# Reshaping an antibody interface against ThiS

The starting design was an antibody Fv set against ThiS, a thiamine biosynthesis protein from Bacillales. Its long CDR-H3 ran beside a target strand and on toward the C-terminal tail, while CDR-H2 and CDR-L3 covered a neighbouring hydrophobic patch.

Target sequence: MNLIINGKTVTFGDEIETVEHLLQAQNLHERVVIVELNKNILQKEEHSDACLKDGDILEVVSFVGGG

Starting design: VH: QVQLVQSGAEVKKPGSSVKVSCKASGGTLYNYFVSWVRQAPGQGLEWMGWIILIKGIINYAQKFQGRVIITADESSNTAYMELNSLKSEDTAVYYCAKEDYYDADDEYDDDEEPKIIWGQGTMVTVSS VL: DIVLTQTPLSLPVSLGDQASISCRSSQSFVDSNGDNLLHWYLQKPGQSPKLLIYKASKRASGVPDRFSGSGSGTDFTLKISRVEAEDLGVYFCSQVYDPARSTFGAGTKLELK

The predicted pose of the binder on its target:
Amino acid sequence: MNLIINGKTVTFGDEIETVEHLLQAQNLHERVVIVELNKNILQKEEHSDACLKDGDILEVVSFVGGG
Amino acid sequence: QVQLVQSGAEVKKPGSSVKVSCKASGGTLYNYFVSWVRQAPGQGLEWMGWIILIKGIINYAQKFQGRVIITADESSNTAYMELNSLKSEDTAVYYCAKEDYYDADDEYDDDEEPKIIWGQGTMVTVSS
Amino acid sequence: DIVLTQTPLSLPVSLGDQASISCRSSQSFVDSNGDNLLHWYLQKPGQSPKLLIYKASKRASGVPDRFSGSGSGTDFTLKISRVEAEDLGVYFCSQVYDPARSTFGAGTKLELK
């Protein structure tokens, strides 16, 4: 699966199915982040149910000191 | 270093619109997280929305969805918040604030203190 | 959405008193790391808010050690060990658990008797 994250193409295996899986794989599950998936800004509780598909476009940003 | 200067106080009638500006000096808003927050007299702070201009990302609080328009202009280094269909309960001081953000794939270290810069506030009074 | 409830809304004090301000949330702010994602601000009359405490217990730069924050999960407390005149104003709690949708408490006014 190829995703575009913050303007860069990143490749993942099929074990990555949700935004939460992506955040865990990127070691970001412990950080306060804002996720935009295909122009949709996700609330934190939506990360576990937001499914990823090949070619999805994400912006993932975090804040100094947790925001 | 960065300072945010907001437009002056406004008196508006119900049903009209207001557009508050927030100009940065000593730095650029293009690369920052800029939020809008209001405070009714004697009340707490209420988040309205935010913009990240370089990424083209805008988010609105559900309460203001459909009434608020947040924009920014790189050439004038100014962010704007427009609130439509004004009601008396929209009487408040309106603040812009800027905050640093990082792309999540950038190196982010430590338990650094949040750095938030606030504008001086803009009083908007809505009365008949 | 997350609701933050501050008590009391008004706290009259004499200078030198100890002050205690509560913030209770509708849901837990403890993330998977155990961090408590709540901040405290002071707003003096005619001024914009200023950060006092971040992540429930950490003092911002320049904040005197008479200010302390504590709590976890849903219950948070700001304490001032000896109130000084410069401490008067309105104190707000703010959640950063969901930074896409910031939330603030209604405020506690610390004022002289």

Numbering is sequential along each chain; H: and L: mark the binder's heavy and light chains, and unprefixed residues belong to the target. H:Ala104 and H:Tyr102 made backbone hydrogen bonds with Val60 and Ser62, and the patch included Ile34, Ile41 and Phe63.

Every binding verdict here is a prediction from a modelled interface, with structures and outcomes computed rather than measured. Each mutant was built on the running best and compared with it.

## H:p.Tyr102Met and L:p.Asn33Arg

This pair left predicted binding about the same. In CDR-H3, methionine kept tyrosine's backbone bond with Ser62 and its packing on Val64. In CDR-L1, arginine lost asparagine's hold on Glu30, and no steady salt bridge replaced it.

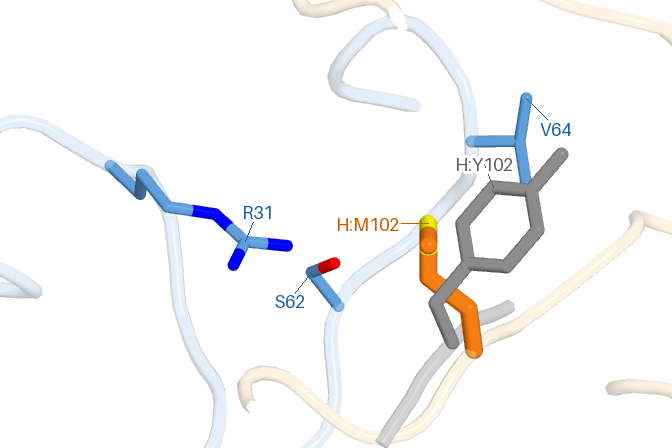
H:p.Tyr102Met near Arg31, Ser62 and Val64, with the old side chain gray, the new one orange and target residues blue. Only one of the repeated predictions is pictured each time, with dashes for its possible hydrogen bonds; the text follows the consensus of the predictions, so the two can differ.

## H:p.Tyr102Phe and L:p.Arg101Ser

The mutant scored level with the running best. Phenylalanine preserved both contacts of H:Tyr102, suggesting that the hydroxyl was dispensable. In CDR-L3, serine exchanged arginine's packing on Gln43 for a hydrogen bond to it.

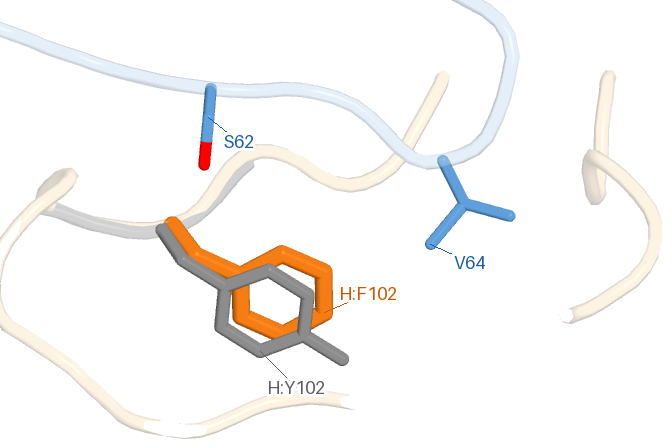
H:p.Tyr102Phe beside Ser62 and Val64.

## H:p.Lys55Tyr and L:p.Asn33His

These substitutions were predicted to weaken binding. H:Lys55, in CDR-H2, had formed a salt bridge with Glu59; tyrosine packed on Asn6, Glu59 and Val61 but offered no charge. H:Ala104 also lost its contacts with Leu28 and Arg31. Since histidine kept asparagine's Glu30 contacts, the missing bridge was the likelier cause.

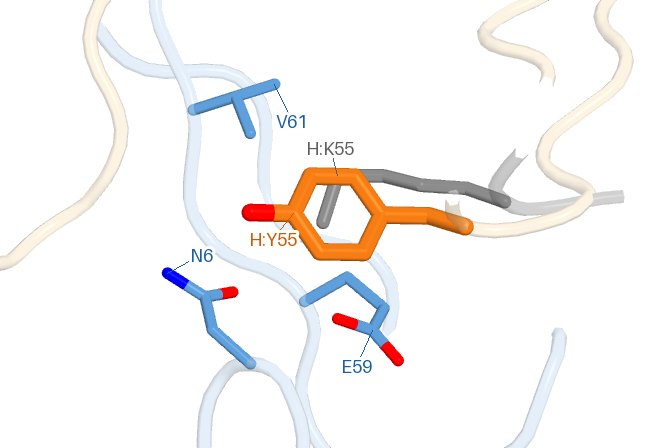
H:p.Lys55Tyr with Asn6, Glu59 and Val61.

## H:p.Ile57Met and L:p.Ser32Gly

Here came a predicted gain, and the mutant became the running best. In CDR-H2, methionine kept isoleucine's packing on Glu36 and Glu59 but left Ile41. In CDR-L1, glycine gave up serine's hydrogen bond to the His29 backbone. L:Asp98 no longer sat close to Glu45, perhaps easing repulsion, but the contacts at the substituted positions did not explain the gain.

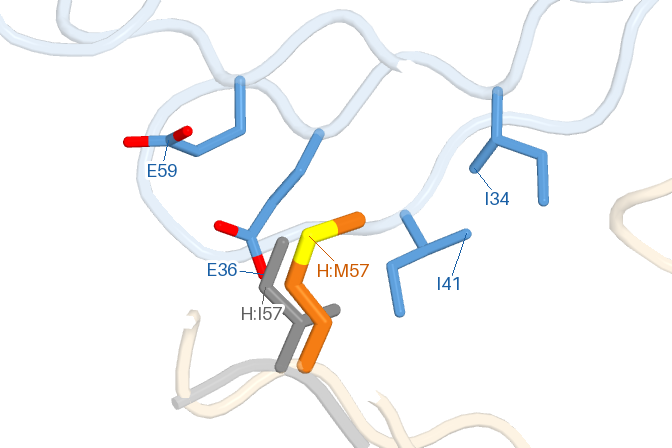
H:p.Ile57Met among Ile34, Glu36, Ile41 and Glu59.

## H:p.Phe33His and H:p.Tyr102Asp

This mutant was predicted to bind more weakly. Histidine in CDR-H1 still packed on Phe63, as phenylalanine had. Aspartate kept the Ser62 backbone bond but lost Val64, which tyrosine, methionine and phenylalanine had all covered. That suggested a preference for nonpolar bulk at H:102, though the more polar histidine may also have contributed.

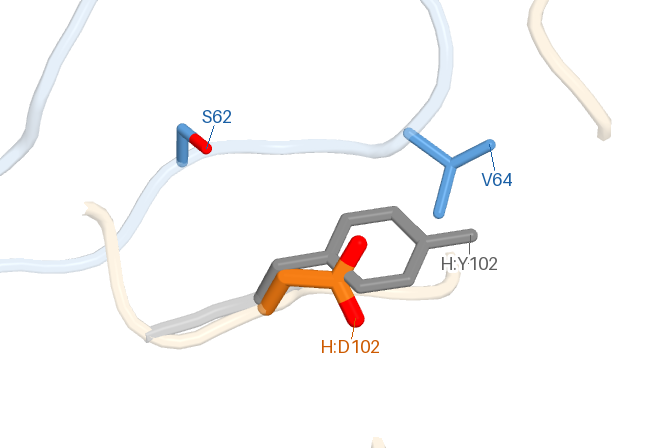
H:p.Tyr102Asp beside Ser62 and Val64.

## H:p.Asp100Ile and H:p.Asp105Ser

Two CDR-H3 substitutions brought no clear predicted change. Isoleucine, like the aspartate before it, only grazed Phe63. Serine abandoned the salt bridge between H:Asp105 and Lys8, which therefore seemed nonessential.

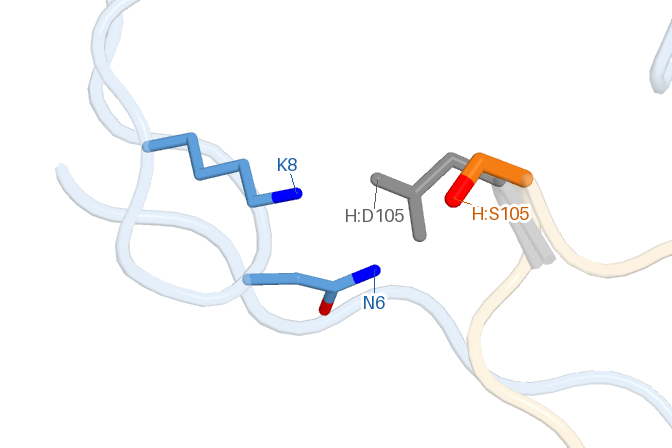
H:p.Asp105Ser near Asn6 and Lys8.

## L:p.Lys55His and L:p.Arg101Ser

Predicted binding held steady with this pair. L:Lys55, in CDR-L2, had rested on Gly65, which histidine scarcely reached. Serine again replaced packing on Gln43 with a hydrogen bond, a reasonable match for an amide side chain.

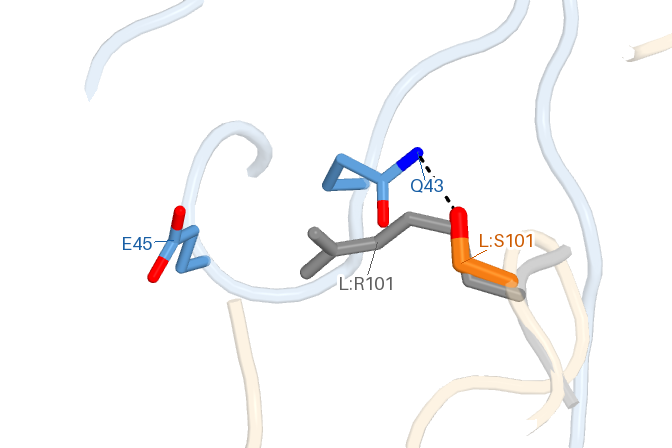
L:p.Arg101Ser with Gln43 and Glu45.

## H:p.Tyr108Arg and L:p.Gly32Ala

The combination scored about the same as the running best. H:Tyr108, in CDR-H3, had packed on and hydrogen-bonded to Arg31 and Ser62; arginine merely brushed the like-charged Arg31. Alanine added packing on Glu30, and other CDR-H3 residues gained contacts with Val61 and Ser62, possibly compensating.

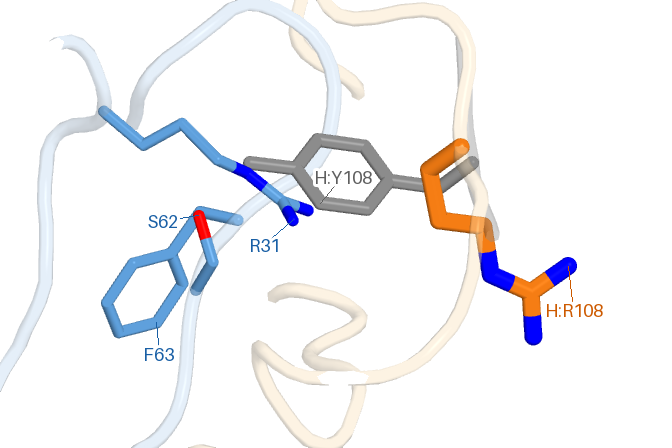
H:p.Tyr108Arg near Arg31, Ser62 and Phe63.

## H:p.Trp50Lys and L:p.His39Leu

A large predicted loss followed these substitutions. The tryptophan in CDR-H2 had covered Ile34 and Ile41, and the histidine in CDR-L1 had hydrogen-bonded to the Gly67 backbone. Neither replacement made steady contact. Lysine is a poor partner for two isoleucines, and leucine's side chain cannot hydrogen-bond, so either could have mattered.

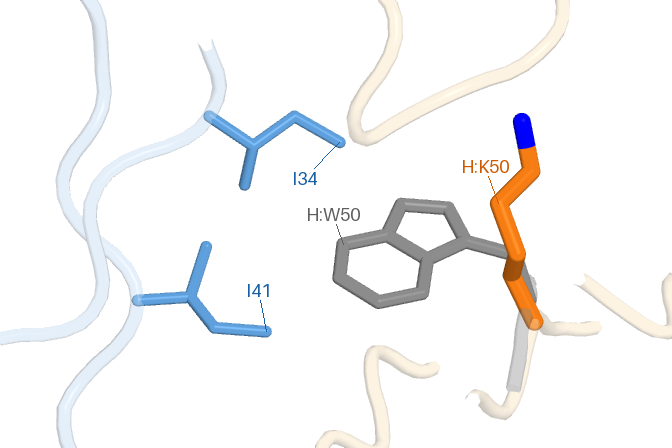
H:p.Trp50Lys with Ile34 and Ile41.

## H:p.Asp100Gln and H:p.Asp109Leu

This mutant made little difference to predicted binding. Both CDR-H3 positions stayed at the fringe, with glutamine skimming Phe63 and leucine skimming Val64, much as the aspartates had. H:Tyr108 lost its Ser62 contacts without evident cost.

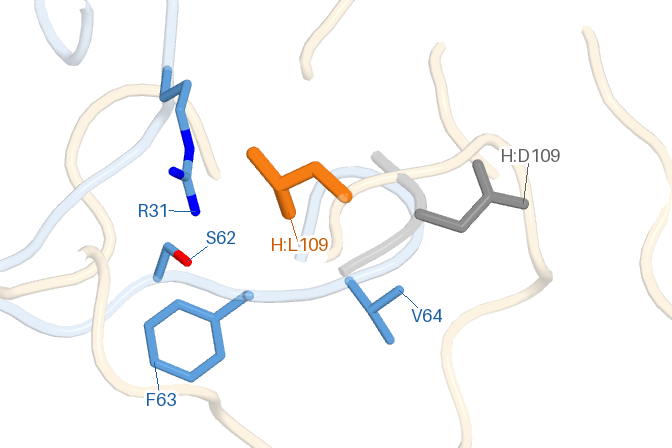
H:p.Asp109Leu near Arg31, Ser62, Phe63 and Val64.

## L:p.Tyr97Asp and L:p.Ala100Thr

Neither a predicted gain nor a loss emerged from these CDR-L3 substitutions. Aspartate turned tyrosine's packing on Lys44, in a target helix, into a salt bridge. Threonine lost alanine's packing on Ile34, and L:Asn33 lost its bond to Glu30, so gains and losses may have cancelled.

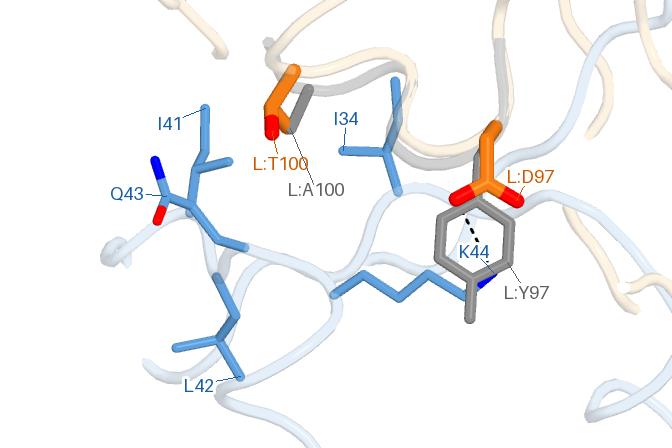
L:p.Ala100Thr and L:p.Tyr97Asp with Ile34, Ile41, Gln43 and Lys44.

## H:p.Met57Val and L:p.Arg101Leu

The pair scored below the running best. Valine still packed on Glu36 and Glu59, and leucine on Gln43, so the direct contacts offered no explanation. Elsewhere, L:Ala100 left Ile34, and contacts with Glu30 and Ser62 slipped. A shorter side chain at H:57 or a nonpolar one at L:101 may have fitted less well.

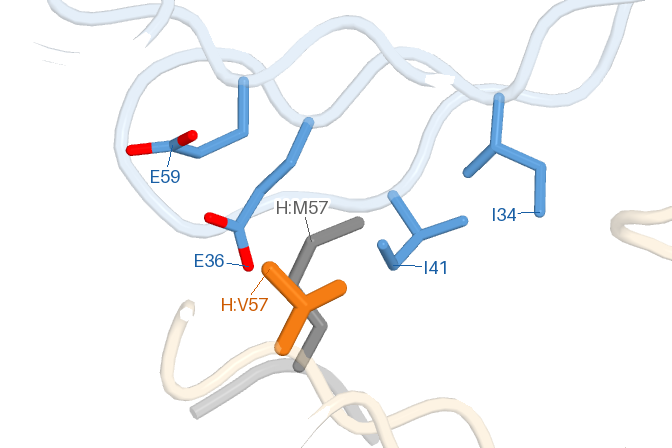
H:p.Met57Val among Ile34, Glu36, Ile41 and Glu59.

## H:p.Trp50Val and L:p.Asp98Thr

These changes were predicted to weaken binding sharply. Valine lost tryptophan's contacts with Ile34 and Ile41, while threonine in CDR-L3 lost aspartate's packing and backbone hydrogen bond at Lys44. Both mutants lacking H:Trp50 had now fared far worse, suggesting that the patch needed a broad ring and that a small hydrophobic group could not reach it. Neither mutant isolated that effect.

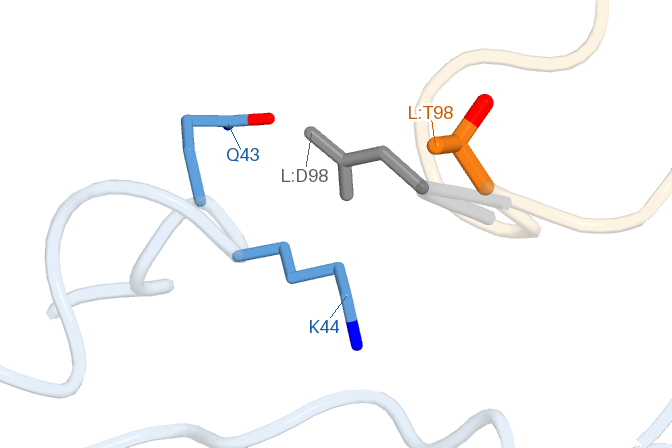
L:p.Asp98Thr beside Gln43 and Lys44.

## H:p.Tyr101Phe and L:p.Pro99Leu

The mutant was predicted to bind more tightly and took over as the running best. In CDR-H3, phenylalanine kept tyrosine's packing on Val61 but left Phe63. In CDR-L3, proline had touched Val32, Ile34 and Phe63; leucine instead covered Ile34, Ile41 and Gln43. H:Met57 gained Ile34 and L:Phe29 gained Val32. Better hydrophobic packing was a plausible reason, though neither substitution could be credited alone.

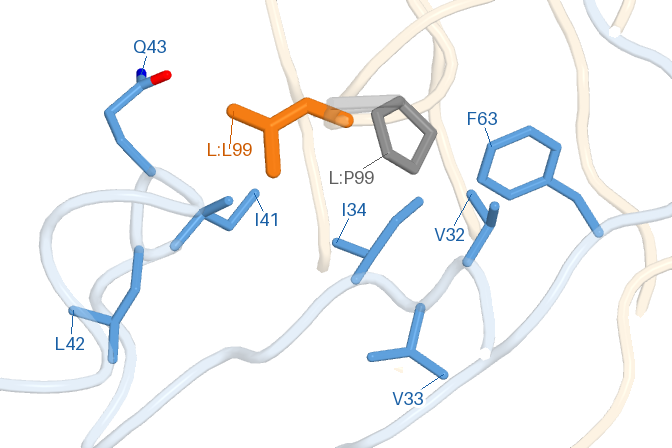
L:p.Pro99Leu with Val32, Ile34, Ile41, Gln43 and Phe63.

## H:p.Tyr30Leu and L:p.Ala100Leu

Predicted binding stayed much the same. H:30, in CDR-H1, had no steady target contact before or after. At L:100, leucine traded alanine's contact with Phe63 for Ile34, Ile41 and Gln43. L:Leu99 picked up Phe63 and H:Met57 lost Ile34, so the extra bulk seemed mainly to redistribute packing.

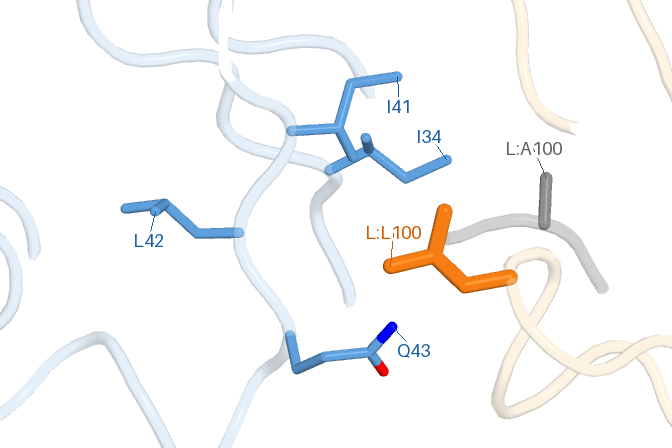
L:p.Ala100Leu with Ile34, Ile41 and Gln43, the old binder overlaid on the new pose.

## H:p.Glu99Gln and L:p.Leu99Pro

This pair scored on a par with the running best, although the pose shifted. In CDR-H3, glutamine lost glutamate's hydrogen bond to the Gly65 backbone and packed on Phe63 and Gly67. Proline returned to Val32, Ile34 and Phe63, while H:Trp50 regained Ile41. Leucine thus appeared to be only one way of covering the patch.

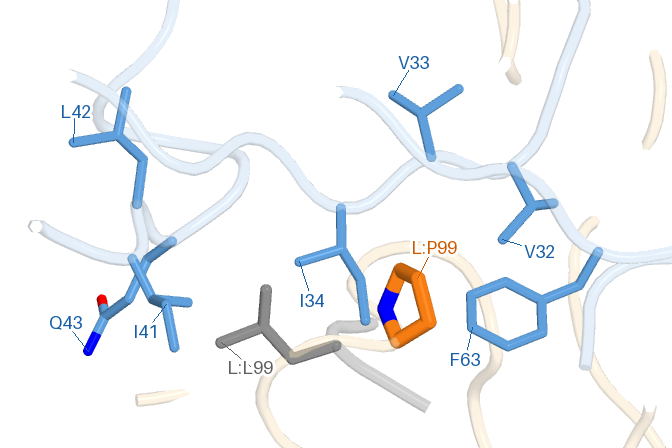
L:p.Leu99Pro with Val32, Ile34, Ile41, Gln43 and Phe63.

## H:p.Glu99Lys and H:p.Asp106Asn

With these CDR-H3 substitutions, predicted binding was essentially unchanged. Lysine, like glutamine, moved from Gly65 to Phe63 and Gly67; this uncharged stretch apparently tolerated either charge. H:106, previously without steady contact, gained a backbone hydrogen bond to Arg31 as H:Tyr108 lost its own bond there.

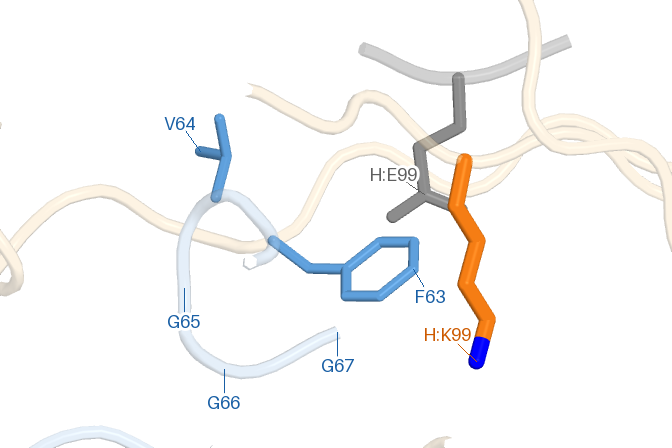
H:p.Glu99Lys beside Phe63, Val64, Gly65, Gly66 and Gly67.

## The resulting design

The overall best carried H:p.Ile57Met, H:p.Tyr101Phe, L:p.Ser32Gly and L:p.Pro99Leu. It was predicted to bind far more tightly than the start, with moderate confidence in the modelled interface.

Final design: VH: QVQLVQSGAEVKKPGSSVKVSCKASGGTLYNYFVSWVRQAPGQGLEWMGWIILIKGMINYAQKFQGRVIITADESSNTAYMELNSLKSEDTAVYYCAKEDFYDADDEYDDDEEPKIIWGQGTMVTVSS VL: DIVLTQTPLSLPVSLGDQASISCRSSQSFVDGNGDNLLHWYLQKPGQSPKLLIYKASKRASGVPDRFSGSGSGTDFTLKISRVEAEDLGVYFCSQVYDLARSTFGAGTKLELK

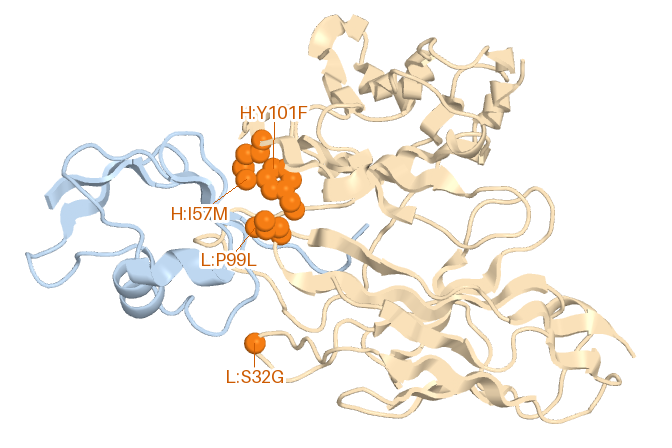
The whole final complex, with the target pale blue, the binder pale orange and side chains that differ from the start shown as orange spheres.

## What ThiS wants from a binder

The predictions favored broad hydrophobic cover of Ile34, Ile41 and Phe63, with tryptophan at H:50, methionine at H:57 and leucine or proline at L:99. Along the neighbouring strand, the best design placed phenylalanine at H:101 on Val61, kept backbone bonds from H:104 and H:102 to Val60 and Ser62, and covered Val64 with a bulky, largely nonpolar residue at H:102. Lysine at H:55 opposite Glu59 was the charge pair that seemed most worth keeping, whereas losing the Lys8 bridge or adding one to Lys44 brought no net predicted change.

Because substitutions came in pairs, these preferences remained inferences. The predictions argued most strongly against the mutants that stripped H:Trp50 along with L:His39 or L:Asp98. They also counselled against removing the charge at H:55, making H:33 and H:102 more polar together, or pairing valine at H:57 with leucine at L:101. Fringe positions such as H:30, H:100 and H:109 tolerated change but offered no predicted gain.